Engineer: The target is the bacterial transcription antitermination protein NusB: MATTQGVQNRRRSREIALQVLYSLAQGNVSYDQTFDMYVHEAPLVQAYALKLIQGVQAHQDAILAEVGAHTENWGIDRVAVVDRVILSIAVFEMKYGKPPIKTAIAANEAVELAKEFGGAESGSFVNGVLRGVGGAGD

The starting binder is a nanobody, numbered sequentially rather than by an antibody scheme: EVQLVESGGGLVQAGGSLRLSCAASGSISPFSRRRWYRQAPGKQRELVASISPLEITDYVDSVKGRFTISRDNAENTLYLQMNSLKPEDTAVYYCWDGYRRGEPYEYWGQGTQVTVSS

Here is the predicted structure of the unmutated complex.
């Protein structure tokens, strides 16, 4: 069972991963500079953030293909960068996490990230895509 | 505890400009969202503009193209540049800082009056 502190640590790690991956996607930092963005966080927060950052990068093509399949024929290129990063983190945790996170949990976390970091429509958009990615049987 | 203090309000002629500032007296999460709200006499408080930690912005339709929200995290300051002001922009403007993850919080400023004369 996850502890309250463990849940808070993972939520913090997701925020860091979002900020890092977004900055990389926008060309604002090089990968070598990304550790400076979270070096002051608690060790467990740093470890999970790094796992998310590296995991998304390692599976990027597969993740973007999965997301793109559920964007109603508009394609991944029309997805706002912030939403694309949020979705990538969620899909990584759903498909490649050890253990994988259930769709309902991943969608809830993604919606909360979208409400905090994204635009006005980001929450409903990421929820819809992740419901499609996870299907009915999660 | 954080205190949010607005400044820059006042009386201005229609078509004029004002810049509102909101200074924070304490530590603000770099991951918080920041907003401006306004409340005209006899009306419900309404969202005017919102800015995410990634500086992604949203505006109510009536102010799009006229108002610009921005943030300076190093100075813990939120801004609202208001151009082409109209009498219907007359309201008390409130700044807001919110963080809904982990250790959630929500802070409101006391408000600053903006009055736009015809």
């Amino acid at each position: 069972m996850a502890t309250t502190q463990g849940v808070q640590n993972r939520r913090r790690s997701r925020e860091i991963a979002l900020q890092v991956l977004y900055s990389l996607a926008q060309g604002n930092v090089s990968y070598d500079q990304t550790f400076d963005m979270y070096v002051h966080e608690a060790p467990l927060v740093q470890a999970y953030a790094l796992k998310l950052i590296q995991g998304v990068q390692a599976h990027q093509d597969a993740i973007l293909a999965e997301v793109g399949a559920h964007t109603e024929n508009w394609g991944i290129d029309r997805v706002a960068v912030v939403d694309r990063v949020i979705l990538s983190i969620a899909v990584f945790e759903m498909k490649y996490g050890k253990p994988p996170i259930k769709t309902a949990i991943a969608a809830n976390e993604a919606v909360e990230l979208a409400k905090e970091f994204g635009g006005a429509e980001s929450g409903s958009f990421v929820n819809g895509v992740l419901r499609g990615v996870g299907g009915a049987g999660d | 505890e954080v205190q949010l203090v607005e400044s820059g309000g006042g009386l201005v002629q229609a078509g004029g400009s004002l810049r509102l500032s909101c200074a924070a007296s304490g530590s603000i999460s770099p991951f918080s969202r920041r907003r401006w709200y306004r409340q005209a006499p006899g009306k419900q408080r309404e969202l005017v503009a919102s800015i995410s930690p990634l500086e992604i912005t949203d505006y109510v339709d009536s102010v799009k193209g006229r108002f610009t929200i921005s943030r300076d995290n190093a100075e813990n300051t939120l801004y609202l540049q208001m151009n082409s002001l109209k009498p219907e922009d007359t309201a008390v403007y409130y700044c807001w800082d919110g963080y809904r993850r982990g250790e959630p919080y929500e802070y409101w400023g006391q408000g600053t009056q903006v009055t736009v004369s015809s």

Where does it sit?

Analyst: On a mostly helical patch of the target that includes E15, Y22, V82, E116 and F117, and on the loop from G118 to A120. All three binder CDRs take part. Every structure and outcome here is computed, not measured.

Engineer: The first candidate is R101N, in CDR3. Does it or the starting design bind more strongly?

Analyst: The candidate is predicted to be stronger and becomes the working design. Arginine forms salt bridges with target E15 and E109 and rests against L113. Asparagine keeps the hydrogen bond to the backbone of target R11, packs against R11 and E15, and hydrogen-bonds to E15. A short, neutral side chain may sit more comfortably beside the target's arginines.

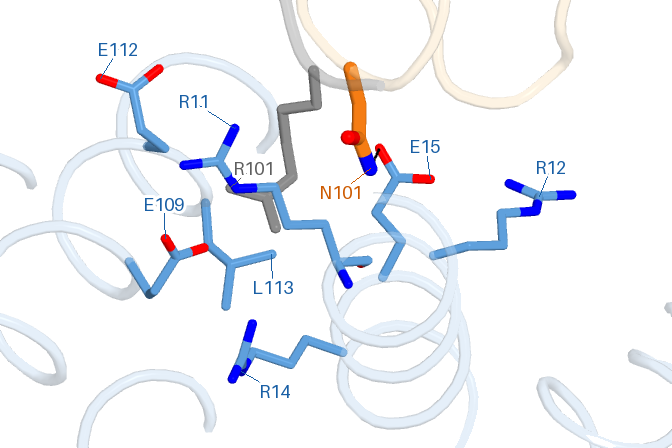
R101N near target R11, E15 and E109, with the old side chain gray, the new one orange and target residues blue. Each close-up shows one of several predicted models, with close polar atoms joined by dashes; the description keeps to bonds found in a majority of the models.

Engineer: Would R33N+D58V+Y99R bind less well than the working design?

Analyst: Yes, far less well in the prediction, with no reliable pose. Binder R33 normally hydrogen-bonds to the target backbone at K115, E116 and G118, D58 to the backbone of A120, and Y99 to E15. All three CDRs change at once, so this candidate cannot single out a cause.

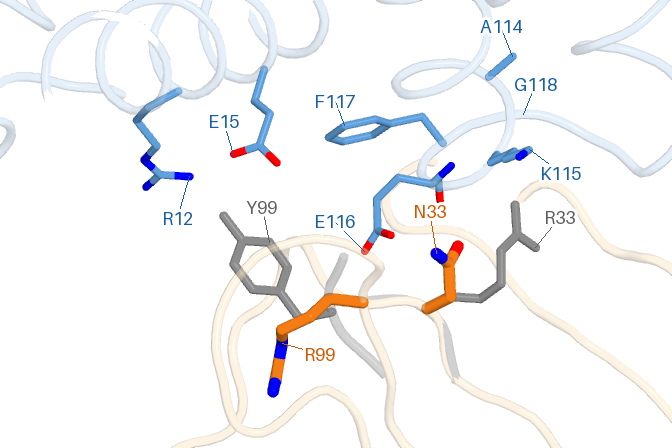
R33N and Y99R overlaid on the earlier pose, near target E15, K115, E116 and G118.

Engineer: Does L54I+D58N+G102S improve binding, or is it a liability?

Analyst: It is a large predicted liability, and the binder finds no settled position. In CDR2, L54 fits against target Y22, V82 and F117, and D58 lies along the target loop, while G102 in CDR3 only grazes target Q8. Different branching at 54 or lost charge at 58 could matter, but the effects are inseparable.

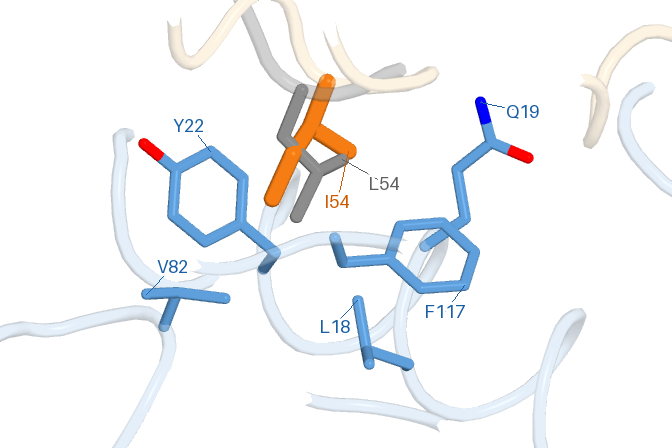
L54I beside target Y22, V82 and F117.

Engineer: How does R33N alone rank against the working design?

Analyst: The working design is predicted to be far stronger, and the candidate has no dependable pose. This CDR1 arginine reaches the target backbone where a helix ends, a place where exposed carbonyls welcome positive hydrogen-bond donors. Asparagine is probably too short to do that job.

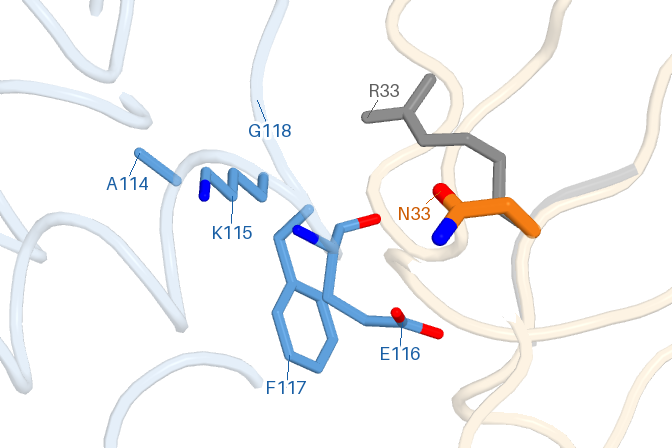
R33N overlaid on the earlier pose, near target K115, E116 and G118.

Engineer: Would S52T, in CDR2, weaken binding?

Analyst: Yes, greatly, according to the prediction, which cannot place the binder with confidence. Serine packs against target F117 and hydrogen-bonds to its backbone. Threonine keeps the hydroxyl but adds a methyl group, suggesting there is little spare room.

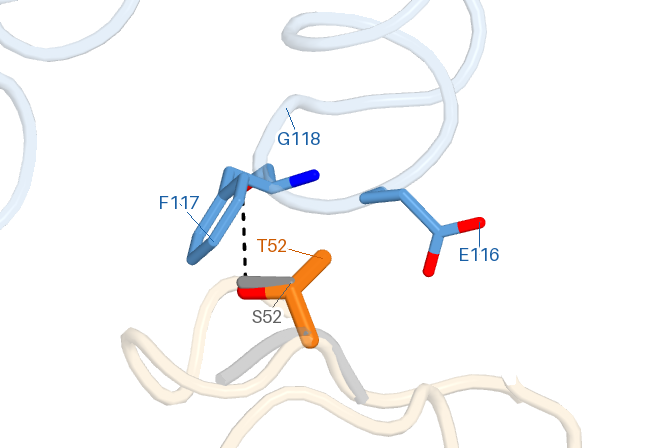
S52T beside target E116, F117 and G118.

Engineer: Is I56K a help or a liability?

Analyst: A severe predicted liability, with no convincing pose. This CDR2 isoleucine covers target V82 and G118. Lysine would bring a flexible, charged chain to a surface that seems to prefer compact hydrocarbon.

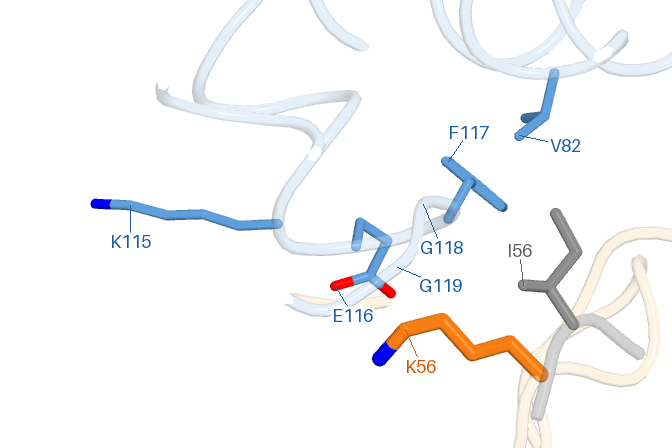
I56K beside target V82 and G118.

Engineer: Which binds more strongly, F31I or the working design?

Analyst: F31I appears stronger in the prediction and is carried forward. The CDR1 phenylalanine lies against target R12, Q19 and F117, whereas isoleucine makes no lasting contact. CDR3 also changes partners. Binder Y99 loses its hydrogen bond to target E15, and binder R100 trades a salt bridge with E112 for one with E15, leaving the like charge of target K115. The benefit may come from this rearrangement.

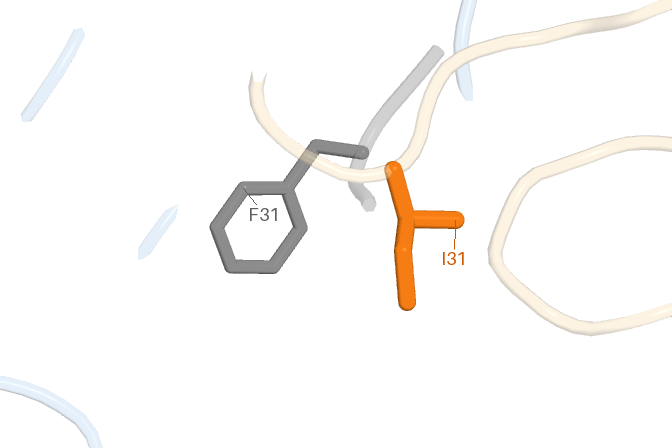
F31I, with the old binder overlaid on the new pose and no target residue close enough to draw.

Engineer: Would R100K bind less well?

Analyst: No, it is expected to bind about as well, so arginine stays. Both side chains form salt bridges with target E15 and E116. Lysine avoids the like charge of target R12, but the packing on E116 and binder R33's backbone hydrogen bond to it are lost. These changes may cancel.

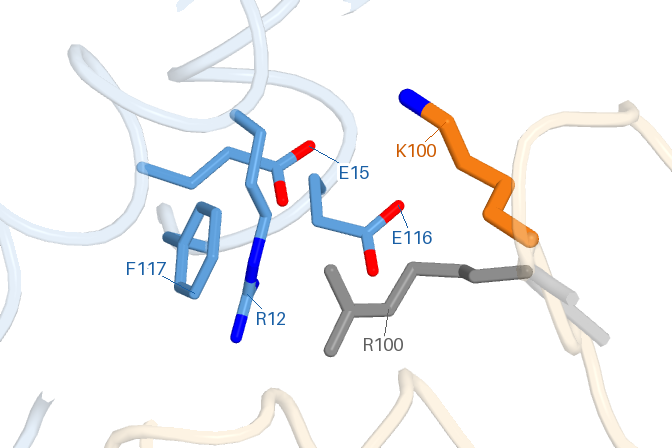
R100K near target R12, E15 and E116.

Engineer: Does Y99R help or hurt?

Analyst: Neither; it is predicted to be neutral and is not kept. In this arrangement of CDR3, neither tyrosine nor arginine holds a steady contact with the target.

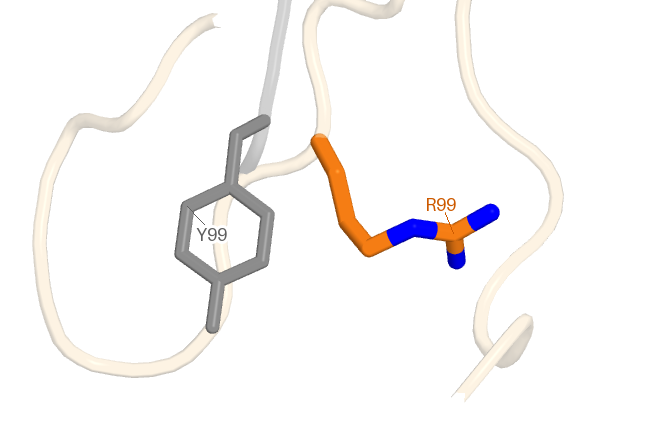
Y99R, with no target residue close enough to draw.

Engineer: How does S52Y compare with the working design?

Analyst: The working design is far stronger in the prediction, and the candidate's placement is unresolved. A bulky ring probably cannot fit where serine tucks against target F117, and its hydroxyl would lie too far out to make the same backbone bond.

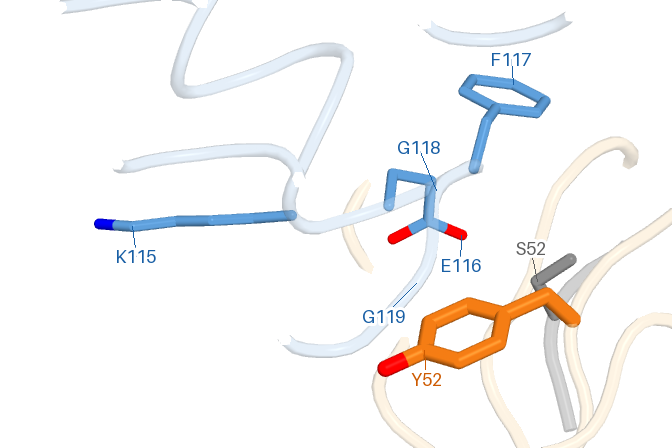
S52Y overlaid on the earlier pose, near target F117 and G118.

Engineer: Would R100E weaken binding?

Analyst: Yes, the predicted loss is large, and no trustworthy pose emerges. Arginine pairs with target E15 and E116. With the rest of this CDR3 unchanged, glutamate would give up both salt bridges and probably face those acids with a like charge.

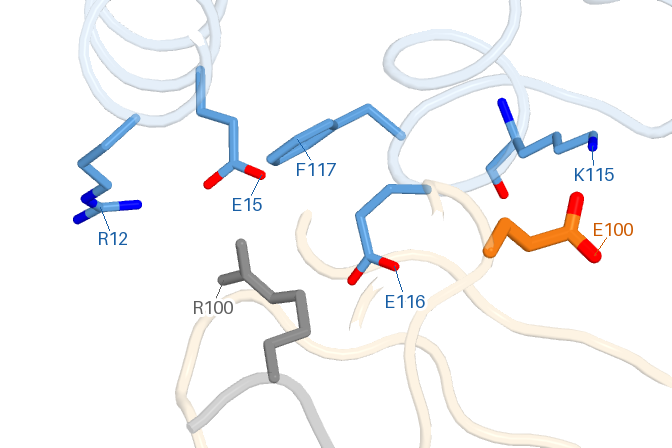
R100E overlaid on the earlier pose, near target R12, E15 and E116.

Engineer: Is S52D+D58P+R100Y an improvement or a liability?

Analyst: A large predicted liability, without a credible pose. Aspartate puts a charge beside target F117, proline constrains the binder backbone opposite G119 and A120, and tyrosine cannot form salt bridges with E15 and E116. Any of these could contribute.

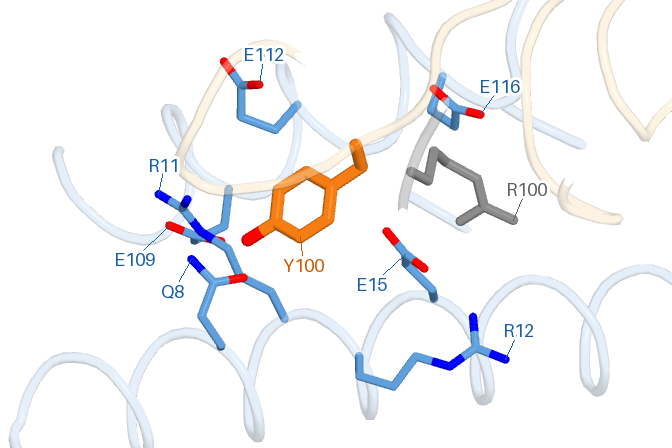
R100Y overlaid on the earlier pose, near target R12, E15 and E116.

Engineer: How does D58Y rank?

Analyst: Far below the working design in predicted binding, with no stable placement. Aspartate sits close against target G119 and A120 and hydrogen-bonds to the backbone of A120. Tyrosine is probably too large for that close approach, and it lacks the carboxylate.

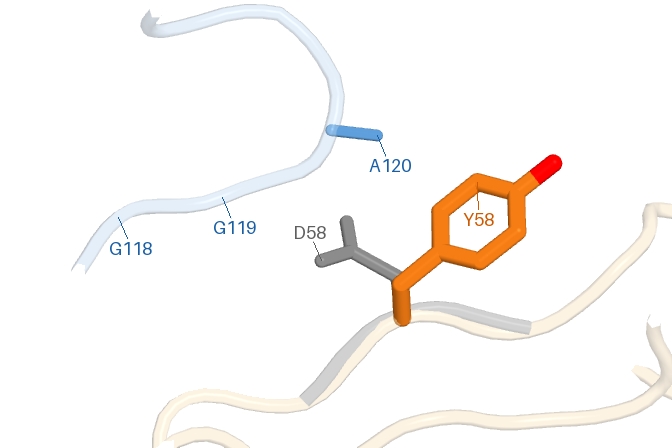
D58Y overlaid on the earlier pose, near target G118, G119 and A120.

Engineer: Would I56N bind less well?

Analyst: Yes, much less well by prediction, and the pose is uncertain. Asparagine is near isoleucine in size but polar. Together with the lysine result, this suggests that target V82 and G118 need a hydrophobic cover.

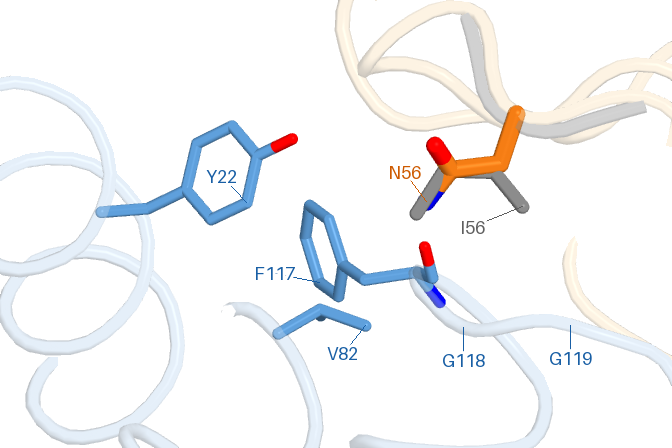
I56N overlaid on the earlier pose, near target V82 and G118.

Engineer: Does S52R improve binding or harm it?

Analyst: It is predicted to harm it badly, leaving no well-defined complex. Arginine can donate hydrogen bonds, but it is much longer than serine. As with threonine and tyrosine, crowding against target F117 is the likely explanation.

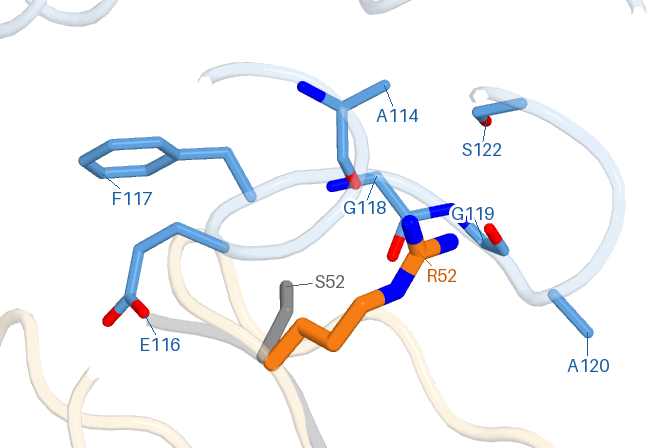
S52R overlaid on the earlier pose, near target E116, F117 and G118.

Engineer: Which is stronger, Y99R+R100E+N101S or the working design?

Analyst: The candidate is predicted to be stronger and becomes the working design. Binder positions 99 and 101 previously have no steady contacts. Now R99 forms the salt bridge with target E15 and packs on E116, while E100 bonds to E116 through its own backbone. S101 nestles against target E112, K115 and E116, hydrogen-bonding to E116 through both backbone and side chain. Binder I31 gains contact with target F117, though binder R33 loses its bonds to E116.

Alone, Y99R is neutral and R100E is very damaging in the predictions, and N101S is never seen alone. The three seem to work together, with position 99 taking over the positive charge.

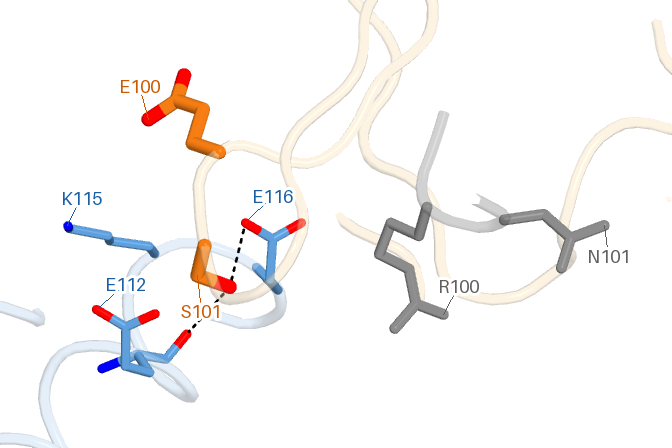
R100E and N101S near target E112, K115 and E116, with the old binder overlaid on the new pose.

Engineer: Would G98L weaken binding?

Analyst: Yes, sharply, in a prediction that yields no reliable pose. This CDR3 glycine only brushes target E116, so lost contacts explain little. Leucine may crowd the interface or prevent a bend that glycine allows.

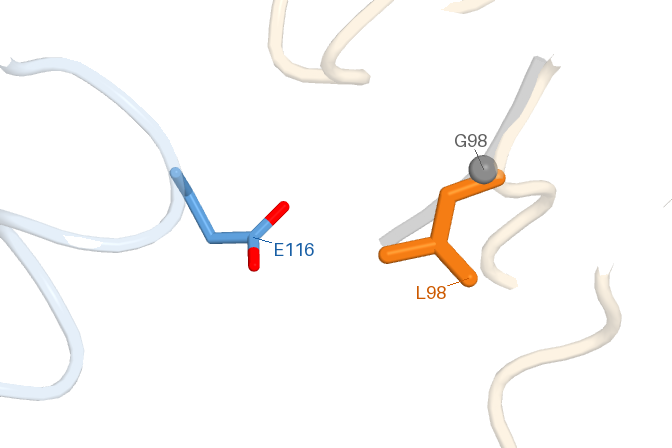
G98L overlaid on the earlier pose, near target E116.

Engineer: Is D58E a gain or a liability?

Analyst: A predicted liability, though milder than tyrosine there. Glutamate keeps the packing on target G119 and A120 and the hydrogen bond to the A120 backbone, and binder L54 gains contact with target V82. The contacts do not explain the decline, though the longer side chain may fit less easily.

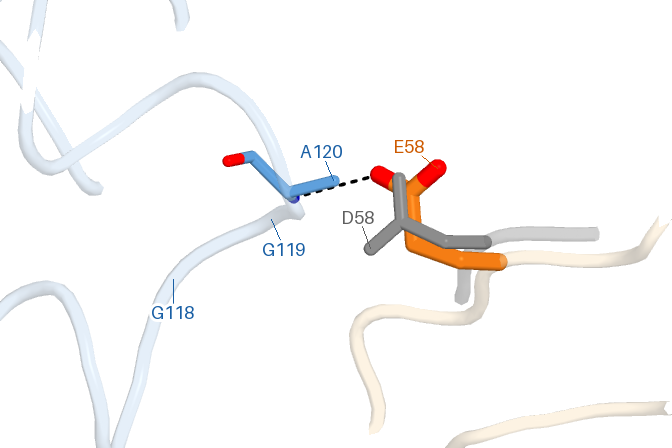
D58E beside target G118, G119 and A120.

Engineer: Which design is best overall?

Analyst: The one carrying F31I+Y99R+R100E+R101S relative to the start. It is predicted to bind far better than the starting design, with moderate confidence in its interface. Its sequence is: EVQLVESGGGLVQAGGSLRLSCAASGSISPISRRRWYRQAPGKQRELVASISPLEITDYVDSVKGRFTISRDNAENTLYLQMNSLKPEDTAVYYCWDGRESGEPYEYWGQGTQVTVSS

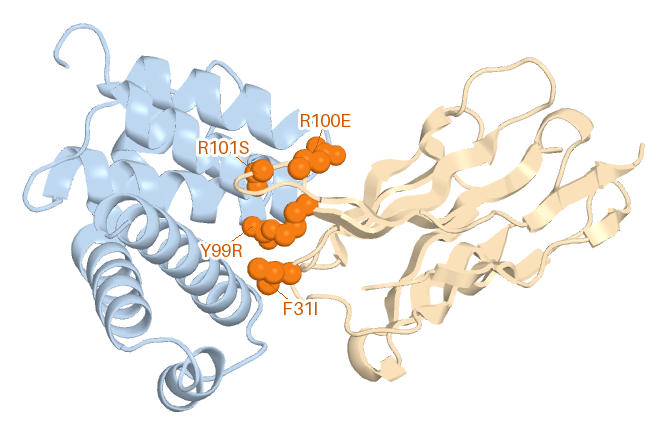
The final complex, with the target pale blue, the binder pale orange and side chains that differ from the start as orange spheres.

Engineer: What does this target want from a binder?

Analyst: The predictions favor a close fit around target F117 and the loop after it. On the binder, that means a long, positive R33 reaching the target backbone, a small S52 bonded to the backbone of F117, a hydrophobic I56 over V82, and a short, acidic D58 against A120. Binder P53 and L54 also pack on F117, though neither is tested alone, and isoleucine is preferred to phenylalanine at 31.

In CDR3, they favor glycine at 98, a positive side chain that can reach target E15, and small, polar S101 against target E116 in the company of R99 and E100. They disfavor shortening 33, enlarging 52, 58 or 98, making 56 polar, and reversing the charge at 100 without the accompanying replacements.